Mutating a nanobody against a Mycobacteroides WXG100 protein

The surface covered by this nanobody was a long, largely helical face of a WXG100 family type VII secretion target from Mycobacteroides, with charged side chains scattered among small and hydrophobic ones. All the structures and effects on binding described here came from a prediction model, and none from a laboratory experiment.

The target sequence, possibly one domain of the protein: MAERSYDLDAMQEHIDFLTKQIESLTDQAKNVERTAEGVLSQYEGQGAEKFMEASAEWRTKFAQHLESLGALRDRIKITHGNYLDARTKNREMFPGA

The starting nanobody: QVQLQESGGGLVQAGGSLRLSCAVSGSGIDILVVDWYRQAPGKQRELVASLLSPRKAFYADSVKGRFTITRDNAKNTVYLQMNSLKPEDTAVYYCHAIILNRGRGPSVSQYWGQGTQVTVSS

The two are predicted to dock like this:
């Protein structure tokens, strides 16, 4: 009973943390893209193509990481909601008790 | 749900032109990056064009000067204009996007369209 109650607070804290991390990492990725654009604007030809390809691979891997963090947050949200629903049903079954 | 829908492929004679479209559906989205890839039969998927900012695009050497990637932010649509097409451009073309969706909390995901066939006859 008491252990379940503070688990809800910990779940909410993890949801908030992952939300902020996703936003922060997205902003950092935008800065990396701006830097890559600046570098690529100084190059033409074969060097620019190879840098473009490496950047695309990096973006794909980084997006996969962010997607995994979002999935983890969403699974915690579902679990948190399920615990809240169960607590509400227990209160409805035993009002005033 | 975010979805990418390519269109504009088909059969064209060498020297001809096609314009591919990639329409991105969904509300509350920010399209962070858009790329076009292609895959010829028996070959690995290759990057064709990348749109890094509204004014900066990069192209594979094999298509540079012939292909142009652009974006219409009002329509959430990305285009690939393909001119002076050659038989070696024959492939399935895929739109790829990295998208921030803010709907029920920020989520970043990558999305691929189903592909559109481009066939260039000699």

Residues are numbered sequentially along each chain, without an antibody numbering scheme. Each variant was built on and compared with the baseline, meaning the best design up to that point, which at first was the starting nanobody.

The first variant had serine in place of Asp35 in CDR1, with tyrosine in place of Val108 and aspartate in place of Ser109 in CDR3. Asp35 had formed a salt bridge with target Arg59, while the other two lay against target Leu66 and Glu67, respectively. The modelled interface deteriorated sharply, and the baseline stayed. No reliable binding arrangement emerged. Losing the bridge, adding a bulky ring and putting one acid beside another could each have contributed.

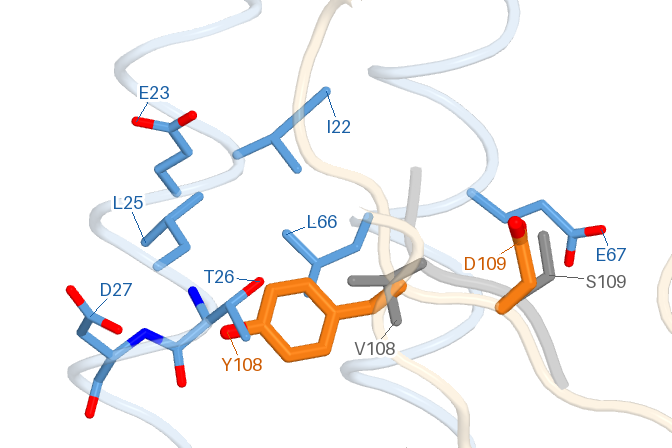
Tyr108 and Asp109 near target Thr26, Leu66 and Glu67, with old side chains gray, new ones orange and target residues blue. Dashes in these pictures mark polar contacts in a single prediction; a bond that most other predictions lack is treated as absent in the text.

Next came leucine in place of Phe58 in CDR2 and arginine in place of Ser107 in CDR3. The phenylalanine had rested on target Leu40 and Met52, and the serine had hydrogen-bonded to target Arg73. The pair was predicted to be advantageous and entered the baseline. Leu58 kept both hydrophobic partners and added target Phe51, while Arg107 lay across target Gly70 and Ala71 to form a salt bridge with Asp74. Those small residues probably left room for a long side chain, though either mutation could explain the gain.

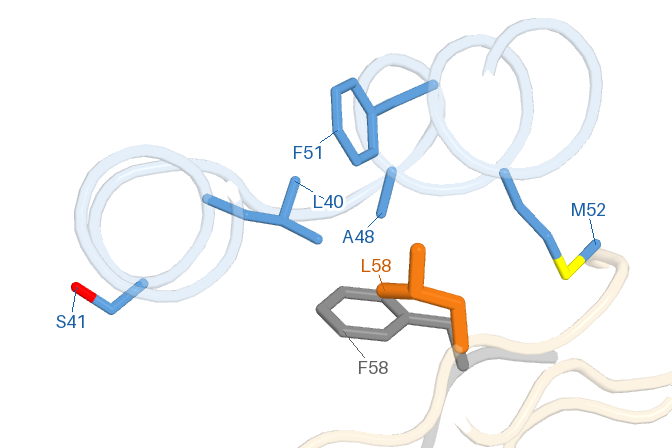
Leucine in place of Phe58, with target Leu40, Phe51 and Met52.

Glutamate in place of Pro54 in CDR2 was combined with serine in place of Asn101 in CDR3. Neither original residue touched the target consistently. The mutations were predicted to be tolerated, with no real gain, and were not retained. The replacements also lacked steady contacts, which probably explains the indifference, although binder Arg107 lost its packing on target Gly70 and Ala71.

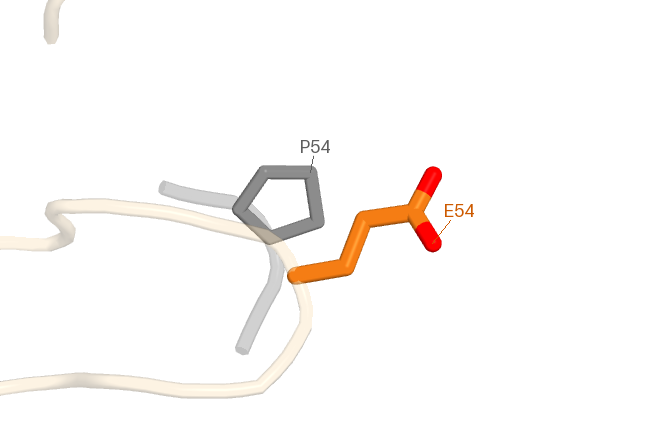
Glutamate in place of Pro54, with no target residue near enough to draw.

The following variant carried arginine in place of Leu32, a CDR1 residue resting on target Thr26, and threonine in place of Ser109, which lay against target Glu67. This was predicted to be severely damaging and was dropped. Thr109 still touched Glu67, but neighboring binder Gln110 lost a backbone hydrogen bond to it. Arg32 lay against target Lys30, where two positive charges may have been a poor match.

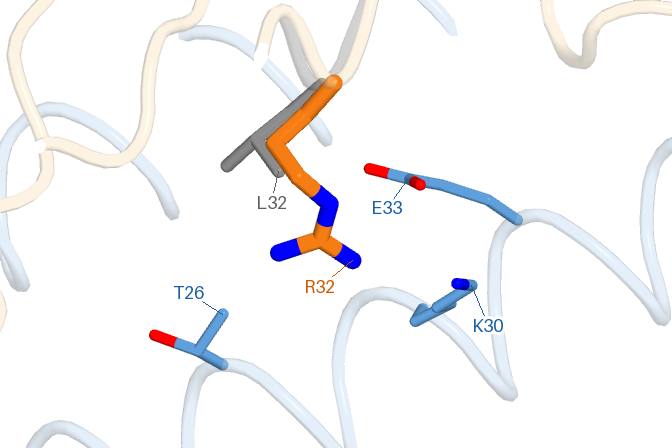
Arginine in place of Leu32, with target Thr26, Lys30 and Glu33.

Threonine in place of Ser50 in CDR2 came with asparagine in place of Val108. The serine had touched target Met52 and hydrogen-bonded to Arg59, and the valine had sat on target Ala63 and Leu66. The modelled interface deteriorated greatly, so neither was kept. The nanobody could not be placed with confidence. A polar amide plausibly suited that hydrophobic patch poorly, and threonine's extra methyl may have crowded the hydrogen bond.

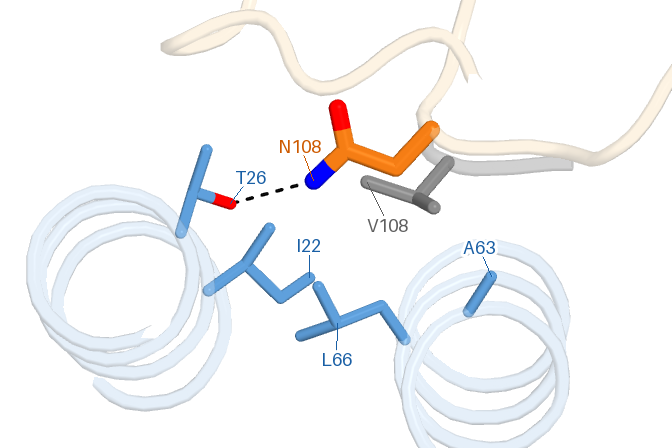
Asparagine in place of Val108, with target Ile22, Thr26, Ala63 and Leu66.

Another variant put lysine in place of Leu58, threonine in place of Ile98 in CDR3, and lysine in place of Arg107. Leu58 had occupied the target's patch around Leu40, Ile98 had lain on target Arg59 and Ala63, and Arg107 had paired with target Asp74. Predicted to be highly damaging, the set was discarded. The nanobody bound differently in the model, with Lys58 bridging to target Glu53, Lys107 to target Glu67, and Thr98 only grazing target Thr60. The new salt bridges apparently could not replace the lost hydrophobic fit.

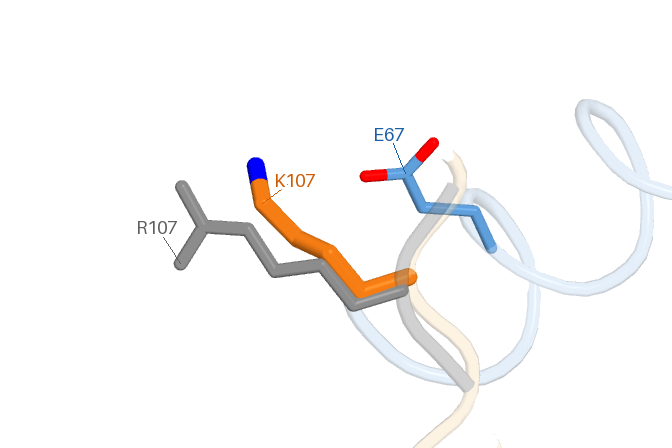
Lysine in place of Arg107, with target Glu67.

Within CDR3, one variant had glutamine in place of Leu100, asparagine in place of Val108 and methionine in place of Ser109. Leu100 had only brushed target Thr26, whereas Val108 covered target Ala63 and Leu66 and Ser109 met target Glu67. Again the modelled interface deteriorated badly, and the baseline stood. With no dependable complex to inspect, the recurrence of Asn108 was suggestive but did not establish the cause.

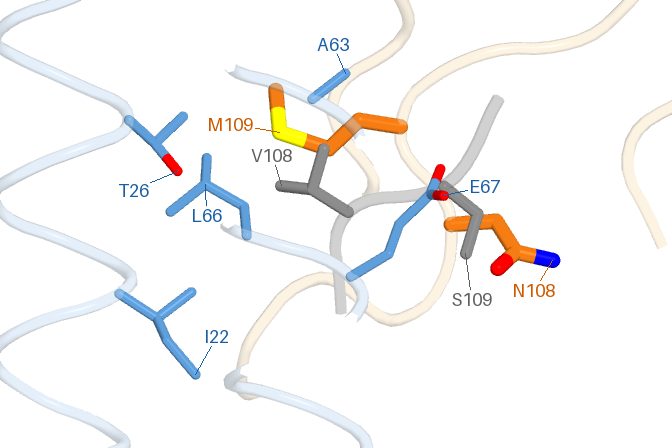
Asn108 and Met109, with target Thr26, Ala63, Leu66 and Glu67.

Lysine in place of Asp30 in CDR1 was paired with proline in place of Ile98. The aspartate had formed a salt bridge with target Lys30, and the isoleucine had contacted target Arg59 and Ala63. The combination was predicted to be very damaging and went no further. It yielded no trustworthy arrangement. Charge reversal could have turned attraction into repulsion, while proline, lacking a backbone amide hydrogen, could have distorted the base of CDR3.

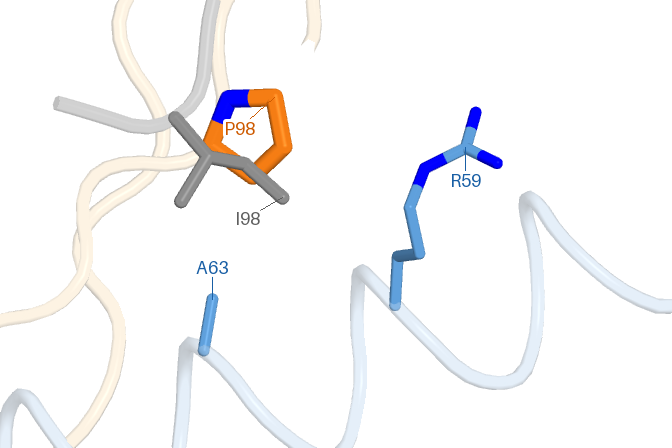
Proline in place of Ile98, with target Arg59 and Ala63.

Then came isoleucine in place of Gly28 in CDR1, with glutamate in place of Pro54 and aspartate in place of Arg55 in CDR2. None of the three had held a steady target contact. The modelled interface improved, and all three joined the baseline. Glu54 now formed a salt bridge with target Arg34, while Ile28 and Asp55 made no consistent contact. Binder Ser53 moved its hydrogen bonding from target Glu37 to Glu33, which binder Leu52 also touched. Since Glu54 had found no partner earlier, the accompanying mutations may have helped position the loop.

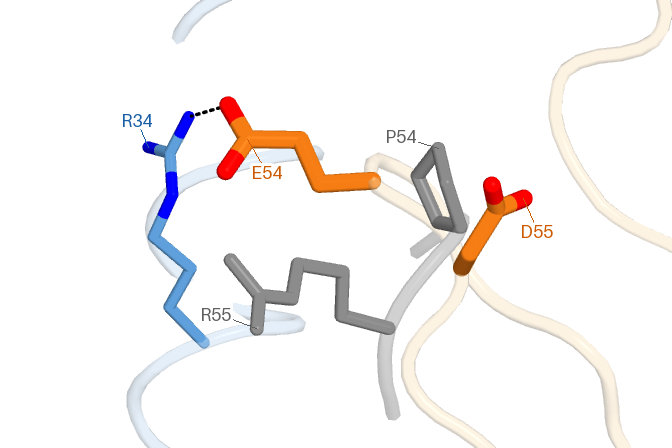
Glu54 and Asp55, with target Arg34.

The next combination was isoleucine in place of Leu52 and histidine in place of Tyr59, both in CDR2, plus lysine in place of Ser109. Leu52 had lain on target Glu33 and Arg59, while the other two only skimmed target Met52 and Glu67, respectively. A large deterioration of the modelled interface ruled it out. Ile52 touched target Glu33 and Glu37, His59 remained marginal, and Lys109 leaned on target Glu67 without a salt bridge. Despite some gains elsewhere, binder Ser53 lost its hydrogen bonds and Glu54 its bridge, perhaps because isoleucine's branching near the backbone shifted CDR2.

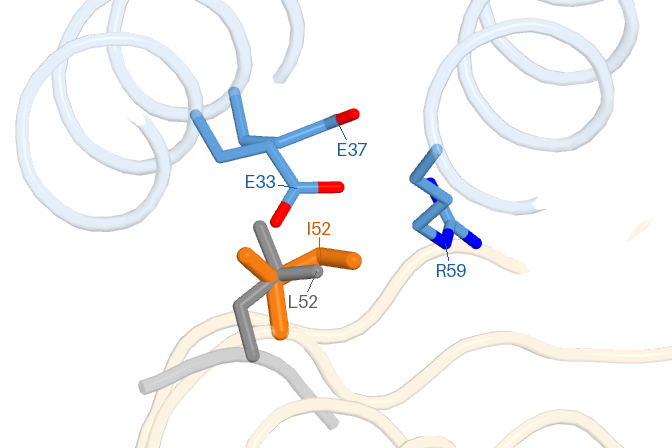
Isoleucine in place of Leu52, with target Glu33, Glu37 and Arg59.

Proline in place of Val33 in CDR1 was tried with glycine in place of Lys56 in CDR2. These residues had rested on target Arg59 and Glu37, respectively. The result was predicted to be advantageous and became the baseline. Pro33 touched both target Glu33 and Arg59, while Gly56 hardly reached Glu37. Farther away, binder Arg104 gained contacts with target Asp74 and Ile78, and binder Gly105 a backbone hydrogen bond to target Arg73. Proline may have steadied CDR1 and glycine eased the CDR2 turn, but their effects were not separated.

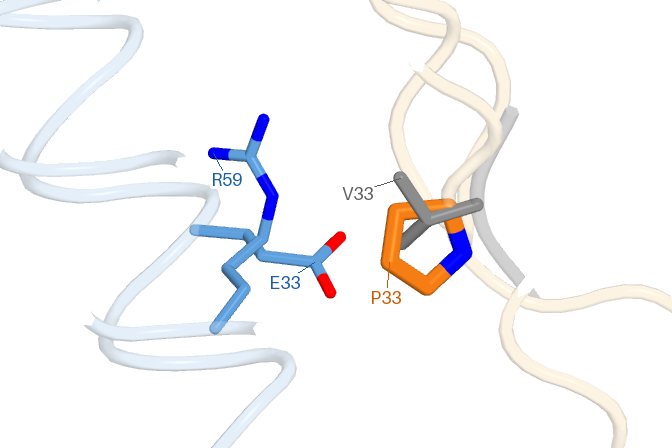
Proline in place of Val33, with target Glu33 and Arg59.

Isoleucine in place of Leu52 returned, now with aspartate in place of Gly56. The leucine had been lying on target Glu33 and Glu37, and the glycine just reached Glu37. The modelled interface deteriorated steeply, leaving the baseline unchanged. No convincing complex was found. Isoleucine may again have disturbed the loop, and aspartate would have brought negative charge close to a target glutamate.

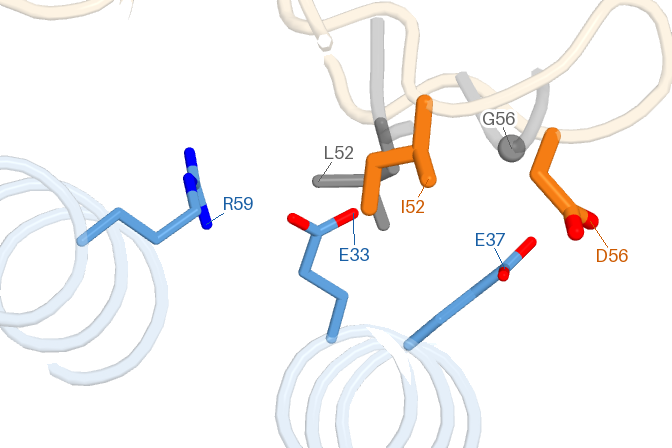
Ile52 and Asp56, with target Glu33, Glu37 and Arg59.

A further variant had lysine in place of Gly56, threonine in place of Ile98 and tyrosine in place of Gln110 in CDR3. Gly56 had grazed target Glu37, Ile98 had covered target Arg59 and Ala63, and Gln110 had hydrogen-bonded to the backbone of target Thr60 and, through its own backbone, to Glu67. Together they were predicted to be strongly damaging and were rejected. The model settled on no clear arrangement. Lys56 had been present in earlier baselines, so reduced hydrophobic packing at 98 or loss of the glutamine amide seemed likelier causes.

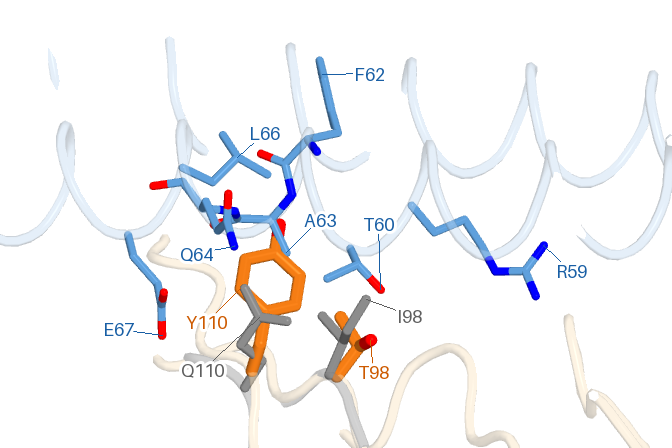
Tyr110 and Thr98, with target Arg59, Thr60, Ala63 and Glu67.

Threonine in place of Pro33 accompanied tyrosine in place of Val108. Proline had contacted target Glu33 and Arg59, and valine target Ala63 and Leu66. The modelled interface deteriorated markedly, and both were set aside. Thr33 scarcely touched the proline's partners. Tyr108 hydrogen-bonded to target Thr26 and lay on Leu66 and Glu67, but left Ala63, and binder Pro106 lost target Glu23. The large ring may have displaced CDR3 even while making contacts of its own.

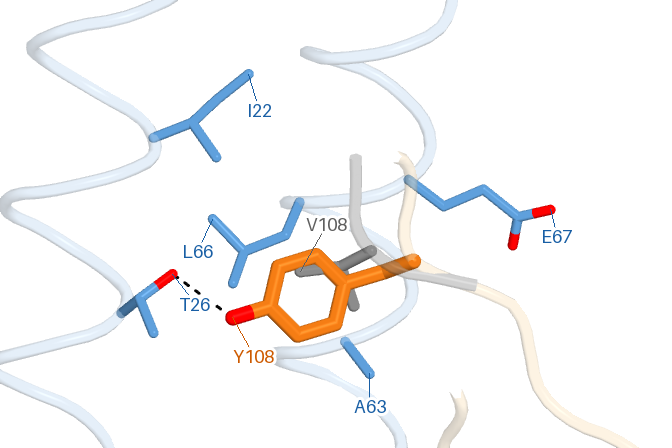
Tyrosine in place of Val108, with target Thr26, Ala63, Leu66 and Glu67.

Phenylalanine in place of Leu32 was combined with asparagine in place of Ser53 in CDR2. Leu32 had lightly touched target Thr26 and Lys30, while Ser53 lay against that lysine and hydrogen-bonded to target Glu33 through both side chain and backbone. The prediction was that this would be heavily damaging, and the baseline held. Phe32 leaned on target Lys30, but Asn53 merely brushed target Arg34 and Glu37. The lost hydrogen bonds were a likely cost, possibly because either larger residue crowded the site.

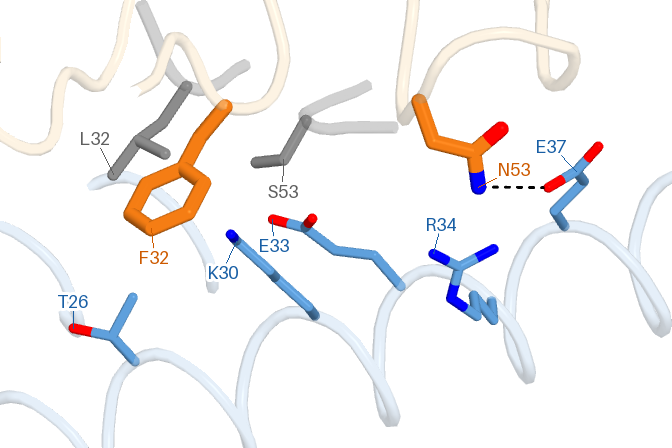
Asn53 and Phe32, with target Lys30, Glu33, Arg34 and Glu37.

Phenylalanine in place of Ser50 was tried alongside leucine in place of Val108. The serine had hydrogen-bonded to target Arg59, and the valine had fitted against target Ala63 and Leu66. The modelled interface deteriorated drastically, and neither mutation was adopted. There was no credible placement to examine. Phenylalanine removed the hydroxyl and added considerable bulk, which could have sufficed, so leucine's own effect remained uncertain.

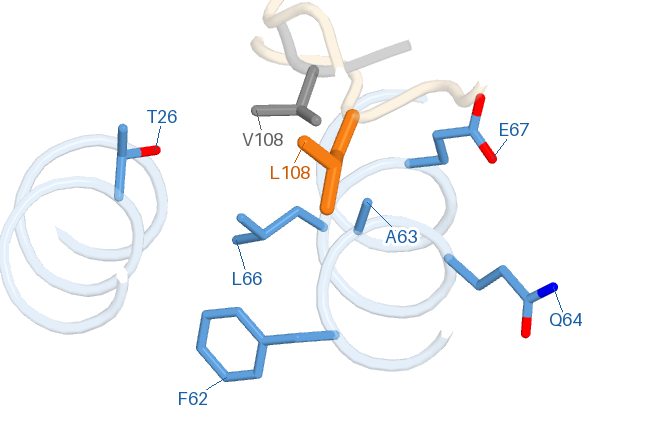
Leucine in place of Val108, with target Thr26, Ala63 and Leu66.

The best design overall was therefore the baseline carrying Ile28, Pro33, Glu54, Asp55, Gly56, Leu58 and Arg107. Its modelled interface was confidently predicted and greatly improved over the start.

Its sequence: QVQLQESGGGLVQAGGSLRLSCAVSGSIIDILPVDWYRQAPGKQRELVASLLSEDGALYADSVKGRFTITRDNAKNTVYLQMNSLKPEDTAVYYCHAIILNRGRGPRVSQYWGQGTQVTVSS

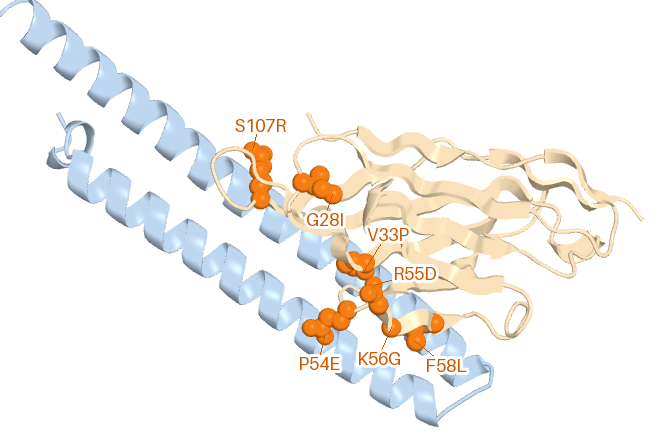
The final complex, with the target pale blue, the nanobody pale orange and side chains that differ from the start as orange spheres.

For this target, the predictions favored surrounding its Arg59 with an acid at binder position 35, a small hydroxyl at 50, and compact hydrophobic residues, Pro33 and Ile98. They favored binder Leu58 on target Leu40 and Met52, and binder Val108 on target Ala63 and Leu66. Around target Glu33 and Arg34, the preferred binder residues were Leu52, a small hydrogen-bonding Ser53 and an acidic Glu54, with glycine at 56. In CDR3, they favored a long, basic Arg107 reaching target Asp74, Gln110 bonding to target Thr60 and Glu67, and a loop shape presenting the backbone of residues 104 to 106 to target Arg73 and Lys77.

The predictions disfavored polar replacements at binder positions 58, 98 and 108, extra bulk at 32, 50, 53, 108 and 109, isoleucine at 52, and positive charge facing target Lys30. Because every variant combined mutations, these preferences were inferences, best supported at 98 and 108, where different replacements repeatedly accompanied large predicted losses.